Researcher: The target is a sigma-70 family RNA polymerase sigma factor from Enterococcus: MKETIAPVIVEKYEGLIRKVTYRCGVYSHHHNFEDYLQEARWQLVLLAVDYTDIQSFEEAFPLSYLYKKLYWSLIDFQRKQKERENLVDLAKEGLEVPAKLEALNELEIQVAFQEFYTQLDEKDQERLTALLGGRPLSRQMKSYYRQILREKFKLFFQSF

The starting design is a 93-residue minibinder: MRRVLEEVRRRLEEVIEDPELVEFFMEEFERIAERAERRGVSEDDILAYLYFLAGFRLGPFYFDIEDPERRRKYEELFDISFEYFLELVRRRR

Here is the predicted structure of the unmutated complex.
């Protein structure tokens, strides 16, 4: 007897929304981050309005369609926003920009690390720090820490 | 640089049935690789980053992969992505 499934859909696809937002270059400490999340949530609401159950929604909109739809919606949103990306523009950066245009988008790596790190307990945080060069580890301990953290990393990246 | 992109494409094709989705990811990856090459980033670093991205972008799709062989390939890709993630973080800390 649900009149709308939109809240359930938005909750279910929260992980997708974040991943699409990251692809647009907008991360959790970006001043517009919440605006992008709300735009993506709104787009899902608009898609869900004609559906009364989750199964029919998911039959109509495969995950690959949702990913691309949300991405292009956020790209359009970004273009209309006249976004001030931390005072960075080409004229201002013409002389001193190589670090700001780092081709590997080190900010996304740093955000992924911070999010992964903060959801680990203290023991696993120490294990991760040790693997990253914080202290010497035997080969067996390195293998053990990697195995534990790999499983947690997988769950972290598979989250919806 | 063509070698790096073909390797990543093959990995995506082993996991993703939808060729349009593969192209959607490869469009981003090609742009990243081209910019990185112009900036002098090594092929090894580009490959590491693209493997990280492949695992990171595919995370939401895990439960949509019903074919057991494709799911196994997904798991292999995530293992590779994790190792490159650690390497990239270590280099930048």
């Amino acid at each position: 007897m649900k009149e709308t499934i939109a809240p359930v859909i938005v909750e279910k696809y929260e992980g997708l929304i974040r991943k699409v937002t990251y692809r647009c270059g907008v991360y959790s400490h970006h001043h517009n981050f919440e605006d992008y999340l709300q735009e993506a949530r709104w787009q899902l609401v608009l898609l869900a309005v004609d559906y009364t159950d989750i199964q029919s929604f998911e039959e109509a909109f495969p995950l690959s369609y949702l990913y691309k739809k949300l991405y292009w919606s956020l790209i359009d949103f970004q273009r209309k926003q006249k976004e001030r990306e931390n005072l960075v523009d080409l004229a201002k950066e013409g002389l001193e920009v190589p670090a700001k245009l780092e081709a590997l988008n080190e900010l996304e790596i740093q955000v992924a690390f911070q999010e992964f790190y903060t959801q680990l307990d203290e023991k696993d945080q120490e294990r991760l720090t040790a693997l990253l060069g914080g202290r010497p580890l035997s080969r067996q301990m390195k293998s053990y820490y990697r195995q534990i953290l790999r499983e947690k990393f997988k769950l972290f990246f598979q989250s919806f | 640089m063509r070698r790096v992109l073909e390797e990543v494409r093959r990995r995506l094709e082993e996991v993703i049935e939808d060729p349009e989705l593969v192209e959607f990811f490869m469009e981003e990856f090609e742009r990243i690789a081209e910019r990185a090459e112009r900036r002098g980033v090594s092929e090894d670093d580009i490959l590491a980053y693209l493997y990280f991205l492949a695992g990171f972008r595919l995370g939401p799709f895990y439960f949509d992969i019903e074919d057991p062989e494709r799911r196994r390939k997904y798991e292999e890709l995530f293992d590779i992505s994790f190792e490159y993630f650690l390497e990239l973080v270590r280099r930048r800390r």

Modeller: All structures and binding changes discussed here are computed predictions, not measurements.

Researcher: In the first round, how does glutamate in place of the binder's Asp45 change predicted affinity?

Modeller: It probably raises it, and this variant becomes the baseline. Asp45, in helix 3, only grazes the target's Leu104. The longer glutamate lies near the target's Glu106, a like charge, so its own contacts don't explain the gain. Elsewhere, binder Phe56 and Arg92 pick up target Ala112 and Ile109 respectively, which may help, while binder Tyr74 loses its packing against target Gln158.

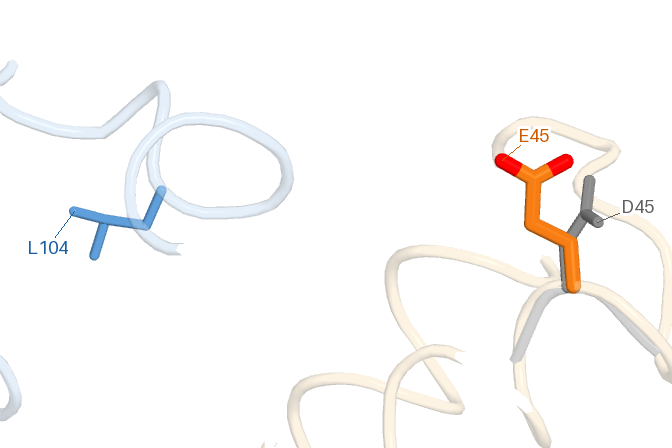
Glutamate (orange) in place of the binder's Asp45 (gray), with the target's Leu104 in blue. Each close-up shows one of several predicted models, with close polar atoms joined by dashes; the text goes by what most predictions agree on, which may be fewer bonds.

Researcher: What does leucine in place of the binder's Phe78 do to binding?

Modeller: Predicted binding is about unchanged, so the baseline stays. From helix 4, the phenylalanine rests against the target's Phe153, Lys154 and Phe157. Leucine keeps the last two and trades Phe153 for Gln158, suggesting that a smaller hydrophobic side chain can serve here.

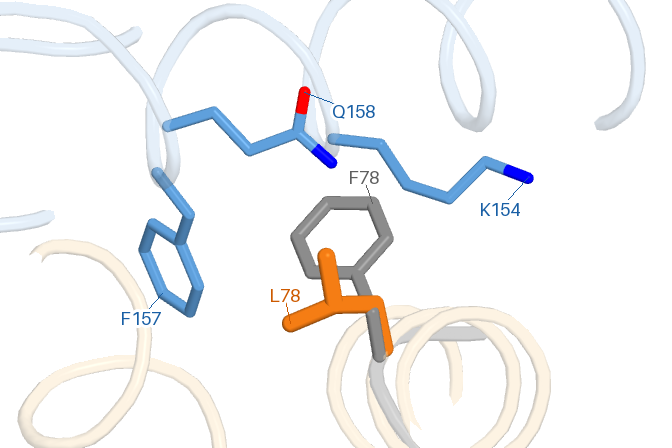
Leucine in place of the binder's Phe78, with target Lys154, Phe157 and Gln158, the old binder overlaid on the new pose.

Researcher: Where does the binder with glutamate in place of Arg39 stand against the baseline?

Modeller: Level with it in the predictions, so Arg39 stays. This helix 2 arginine just brushes the target's Glu102, and glutamate makes no lasting contact. The position seems too peripheral for a charge reversal to matter.

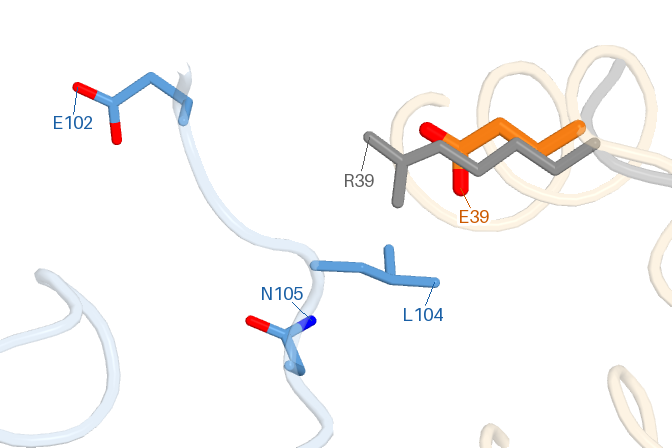
Glutamate in place of the binder's Arg39, with target Glu102, Leu104 and Asn105.

Researcher: Suppose I claim that lysine in place of Gly55 makes a better binder. Do you agree?

Modeller: I disagree; it is predicted to bind far worse. Both residues, in helix 3, make only glancing contact with the target's Phe157. Binder Arg92 loses target Ile109, while binder Phe24 gains target Trp72. These shifts hardly explain so large a drop, though a long, charged side chain may be hard to accommodate where glycine sits.

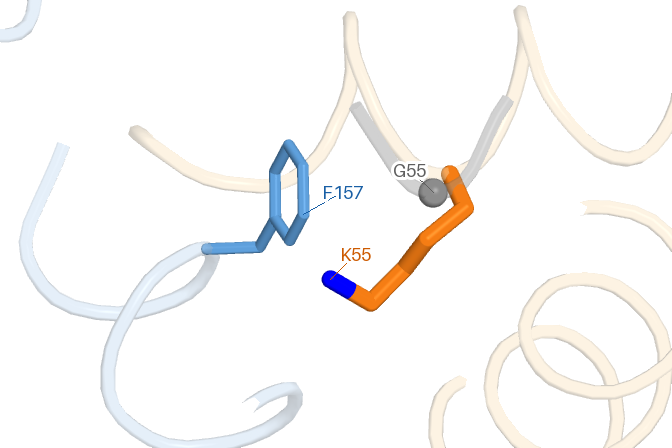
Lysine in place of the binder's Gly55, with target Phe157.

Researcher: True or false: with alanine in place of its Leu86, the binder does about as well as the baseline?

Modeller: False; its modelled binding is far worse. Leu86, in helix 4, lightly touches the target's Leu128, Leu132 and Arg146. The alanine variant cannot be placed reliably on the target, so there are no new contacts to interpret. Leucine's bulk may support this part of the binding face.

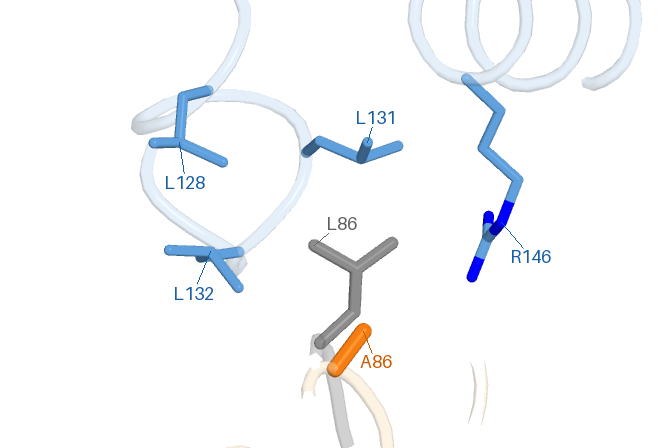
Alanine in place of the binder's Leu86, overlaid on the earlier pose, with target Leu128, Leu131, Leu132 and Arg146.

Researcher: How does alanine in place of the binder's Gly59 affect expected affinity?

Modeller: It probably leaves it unchanged, and the mutation is not kept. The helix 3 glycine skims the target's Phe157 and Gln158, and alanine's methyl group settles against both. However, binder Tyr49 loses a hydrogen bond to the backbone of target Asn105, and binder Phe56 loses target Ala112. The gains and losses may cancel.

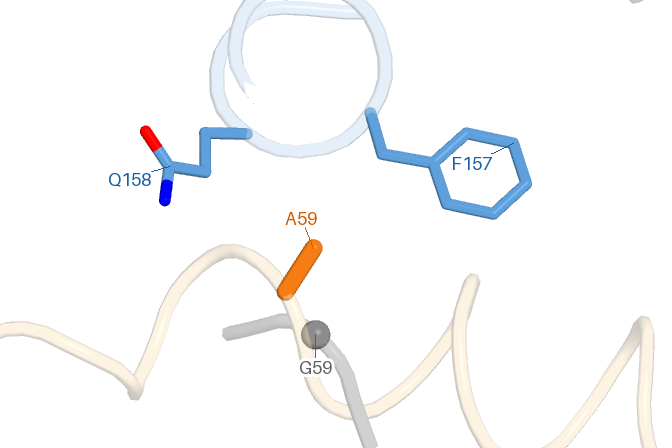
Alanine in place of the binder's Gly59, with target Phe157 and Gln158.

Researcher: What follows from tyrosine in place of the binder's Arg57?

Modeller: Binding is predicted to weaken. Arg57, in helix 3, lies against the target's Arg23 and forms a salt bridge with its Glu108. Tyrosine touches both and hydrogen-bonds to Glu108, but a neutral hydroxyl appears to be a poor substitute for the positive charge.

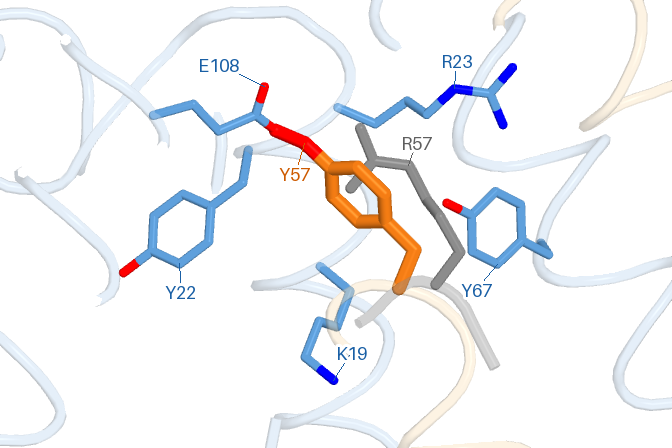
Tyrosine in place of the binder's Arg57, with target Lys19, Tyr22, Arg23, Tyr67 and Glu108.

Researcher: Where does valine in place of Asp64 put the binder?

Modeller: Level with the baseline in computed binding, so Asp64 remains. Either side chain reaches from helix 3 to the target's Leu63, and in the variant binder Phe63 also meets target Gln158. A hydrophobic partner for that leucine brings no evident advantage.

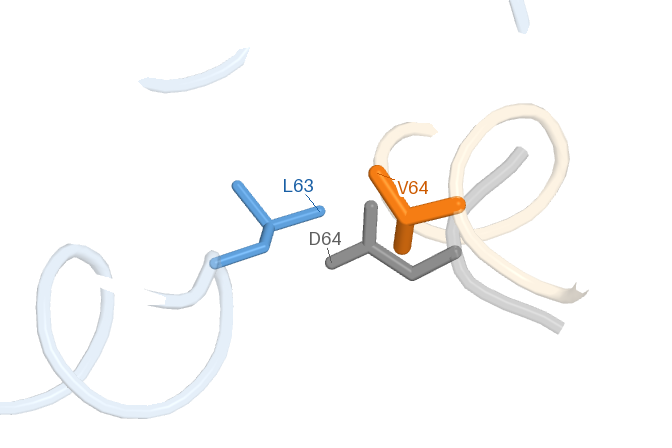
Valine in place of the binder's Asp64, with target Leu63.

Researcher: Histidine in place of Arg39 improves the binder: agree or disagree?

Modeller: Disagree; the predictions are about equal, and the baseline holds. Histidine sits more fully against the target's Glu102 than arginine does. With arginine, glutamate and histidine all faring alike, contact with this target loop residue seems to count for little.

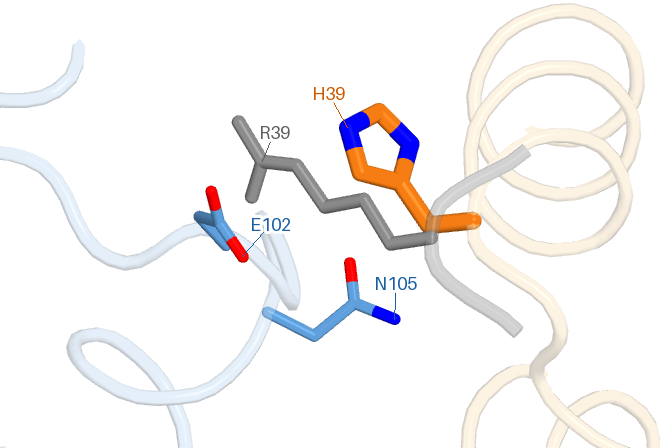
Histidine in place of the binder's Arg39, with target Glu102 and Asn105.

Researcher: Is it true or false that tyrosine in place of the binder's Ser81 leaves binding about equal?

Modeller: False; the variant is expected to bind worse. Ser81, in helix 4, grazes the target's Phe157, whereas tyrosine grazes its Phe153. The contacts give no clear cause, but the large ring gains no real packing and may fit awkwardly.

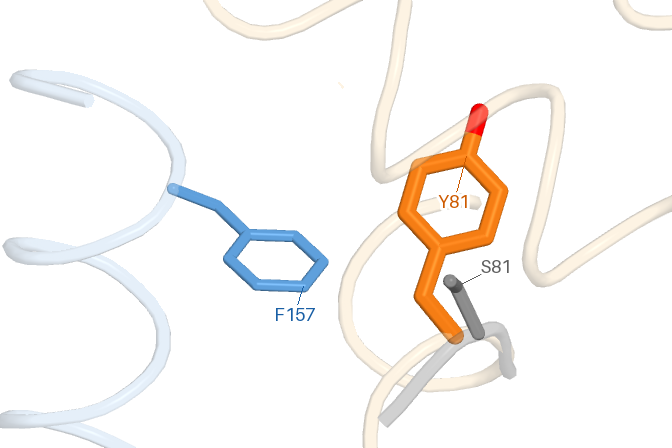
Tyrosine in place of the binder's Ser81, with target Phe157.

Researcher: How does predicted affinity respond to leucine in place of the binder's Arg57?

Modeller: It probably falls. Leucine still meets the target's Arg23 but cannot form the salt bridge to its Glu108. Binder Tyr49 also loses its packing and backbone hydrogen bond with target Asn105. Tyrosine and leucine both remove the charge and both fall behind, which suggests that the salt bridge matters.

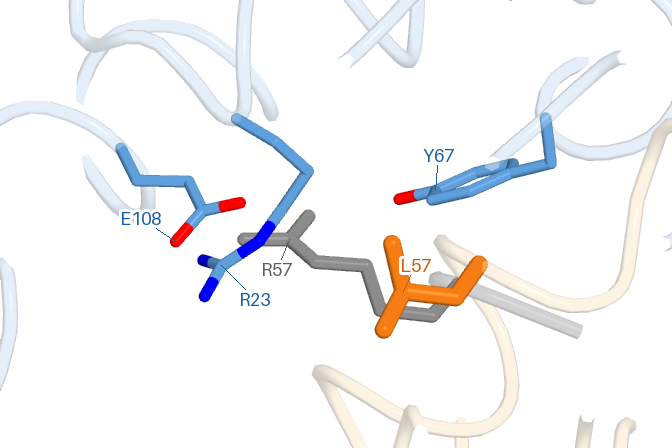
Leucine in place of the binder's Arg57, with target Arg23, Tyr67 and Glu108.

Researcher: What consequence does alanine in place of the binder's Tyr74 have?

Modeller: Essentially none for modelled binding, so the baseline is retained. There, this helix 4 tyrosine only just reaches the target's Gln158. Alanine has no stable contact, so the ring apparently adds little to the interface.

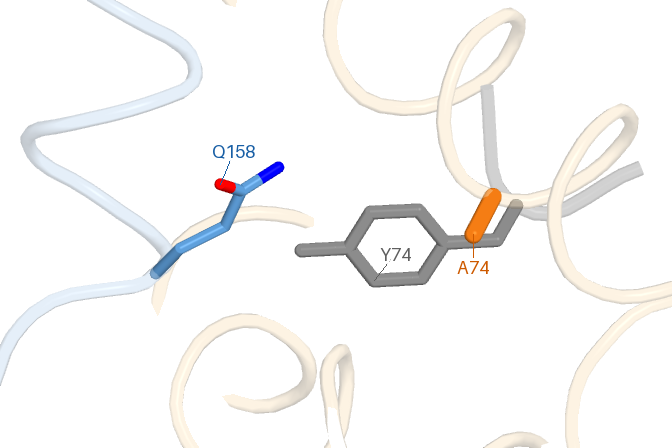
Alanine in place of the binder's Tyr74, with target Gln158.

Researcher: How does the binder with tyrosine in place of Phe78 rank against the baseline?

Modeller: The two are predicted to be level, and Phe78 stays. Like leucine, tyrosine keeps the target's Lys154 and Phe157 and exchanges its Phe153 for Gln158. All three side chains offer a sizeable nonpolar surface, which may be all this site needs.

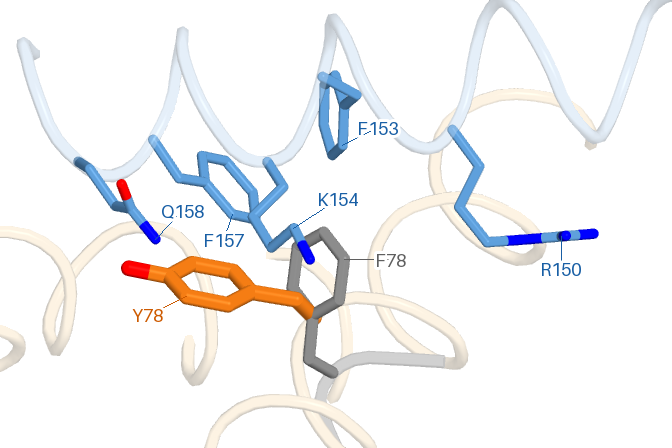
Tyrosine in place of the binder's Phe78, with target Arg150, Phe153, Lys154, Phe157 and Gln158.

Researcher: This round's claim is that arginine in place of Phe56 gives a better binder. Do you agree?

Modeller: I agree; it is predicted to bind better and becomes the baseline, with Glu45 retained. Phe56, in helix 3, contacts the target's Lys19, Tyr22, Glu108, Ala112, Phe156 and Phe157. Arginine gives up Lys19 and Phe156, keeps the others and adds a salt bridge to Glu108. Its long chain plausibly preserves enough packing while its tip pairs with the acid. Binder Glu45 also no longer sits near target Glu106, which may ease repulsion.

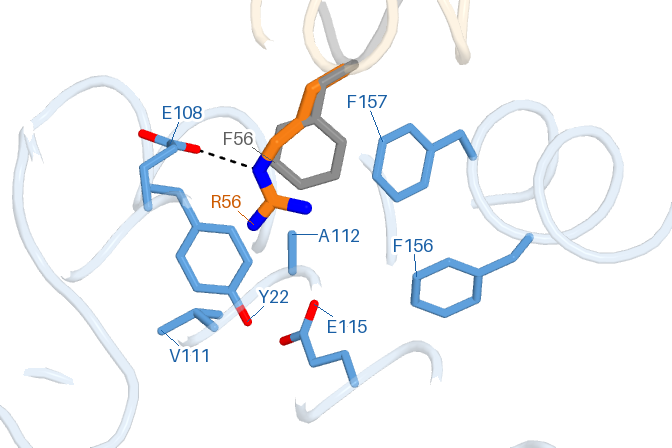
Arginine in place of the binder's Phe56, with target residues including Tyr22, Glu108, Ala112 and Phe157.

Researcher: True or false: the binder with tyrosine in place of Asp79 roughly matches this new baseline?

Modeller: False; its computed binding is worse. Asp79, in helix 4, lies against the target's Arg150. Tyrosine keeps that contact and adds packing and a hydrogen bond with target Glu151, but removes a negative charge from a basic patch. In helix 2, binder Leu21 and Phe25 lose target Ser64 and Tyr67 respectively, and binder Phe24 loses its backbone hydrogen bond to target Arg23. Either the charge or those distant losses could be responsible.

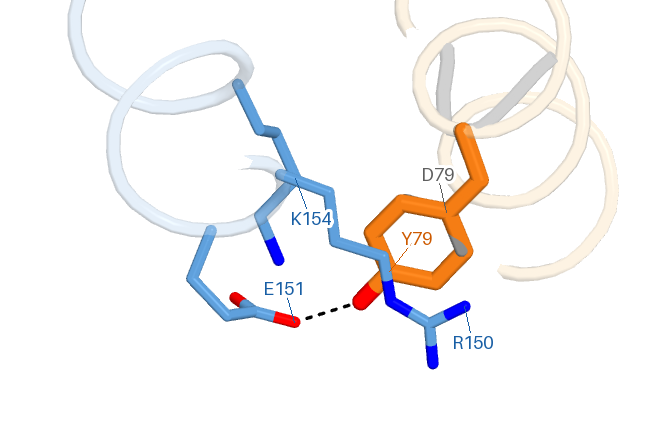
Tyrosine in place of the binder's Asp79, with target Arg150, Glu151 and Lys154, the old binder overlaid on the new pose.

Researcher: How does valine in place of the binder's Ile46 change expected affinity?

Modeller: It probably makes no difference, so Ile46 stays. Neither residue holds a contact with the target from this helix 3 position, and trimming one carbon seems to be tolerated.

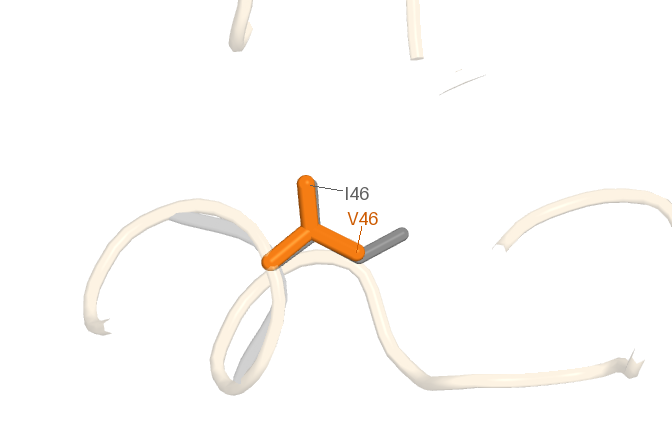
Valine in place of the binder's Ile46, with no target residue near enough to show.

Researcher: Which design ranks best overall?

Modeller: The one with glutamate in place of Asp45 and arginine in place of Phe56. It has a confidently modelled interface and is predicted to bind far better than the start: MRRVLEEVRRRLEEVIEDPELVEFFMEEFERIAERAERRGVSEDEILAYLYFLAGRRLGPFYFDIEDPERRRKYEELFDISFEYFLELVRRRR

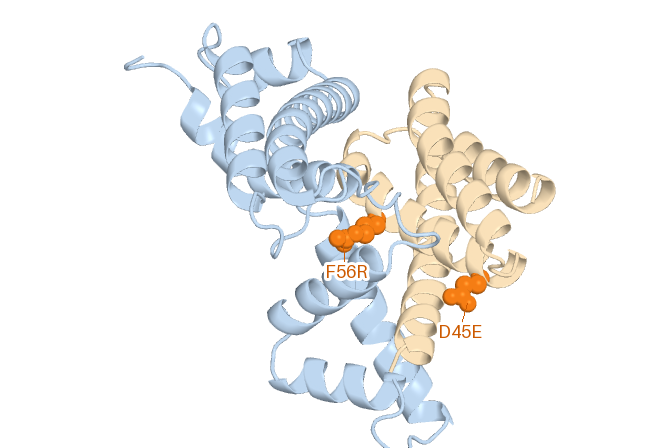
The whole final complex, with the target pale blue, the binder pale orange, and binder Glu45 and Arg56 as orange spheres.

Researcher: What does this target want from a binder?

Modeller: The predictions favor a broad hydrophobic face supported by matched charges. In helix 2, binder Phe24 and Phe25 gather around target Tyr67. In helix 3, binder Tyr49 and Phe52 cover target Ile109, while binder Pro60 and Phe61 meet target Leu16 and Leu63 respectively. In helix 4, binder Phe78, Phe82, Phe85 and Val89 span target Phe113, Leu132, Phe153 and Phe157. Of these binder positions only 78 is varied, and it accepts leucine or tyrosine too.

For charge, the predictions favor binder arginines at 56 and 57, both paired with target Glu108, along with glutamate at 45. Binder Glu75, Asp79 and Glu83 supply acids facing the target's Arg146, Arg150 and Lys154. Binder positions 39, 46, 59, 64 and 74 tolerate the mutations tried, without gain.

The predictions argue against uncharged replacements for binder Arg57 and against tyrosine at 79 or 81. Most strongly, they favor keeping the binder's Gly55 over lysine and its Leu86 over alanine, even though both make only light contact with the target.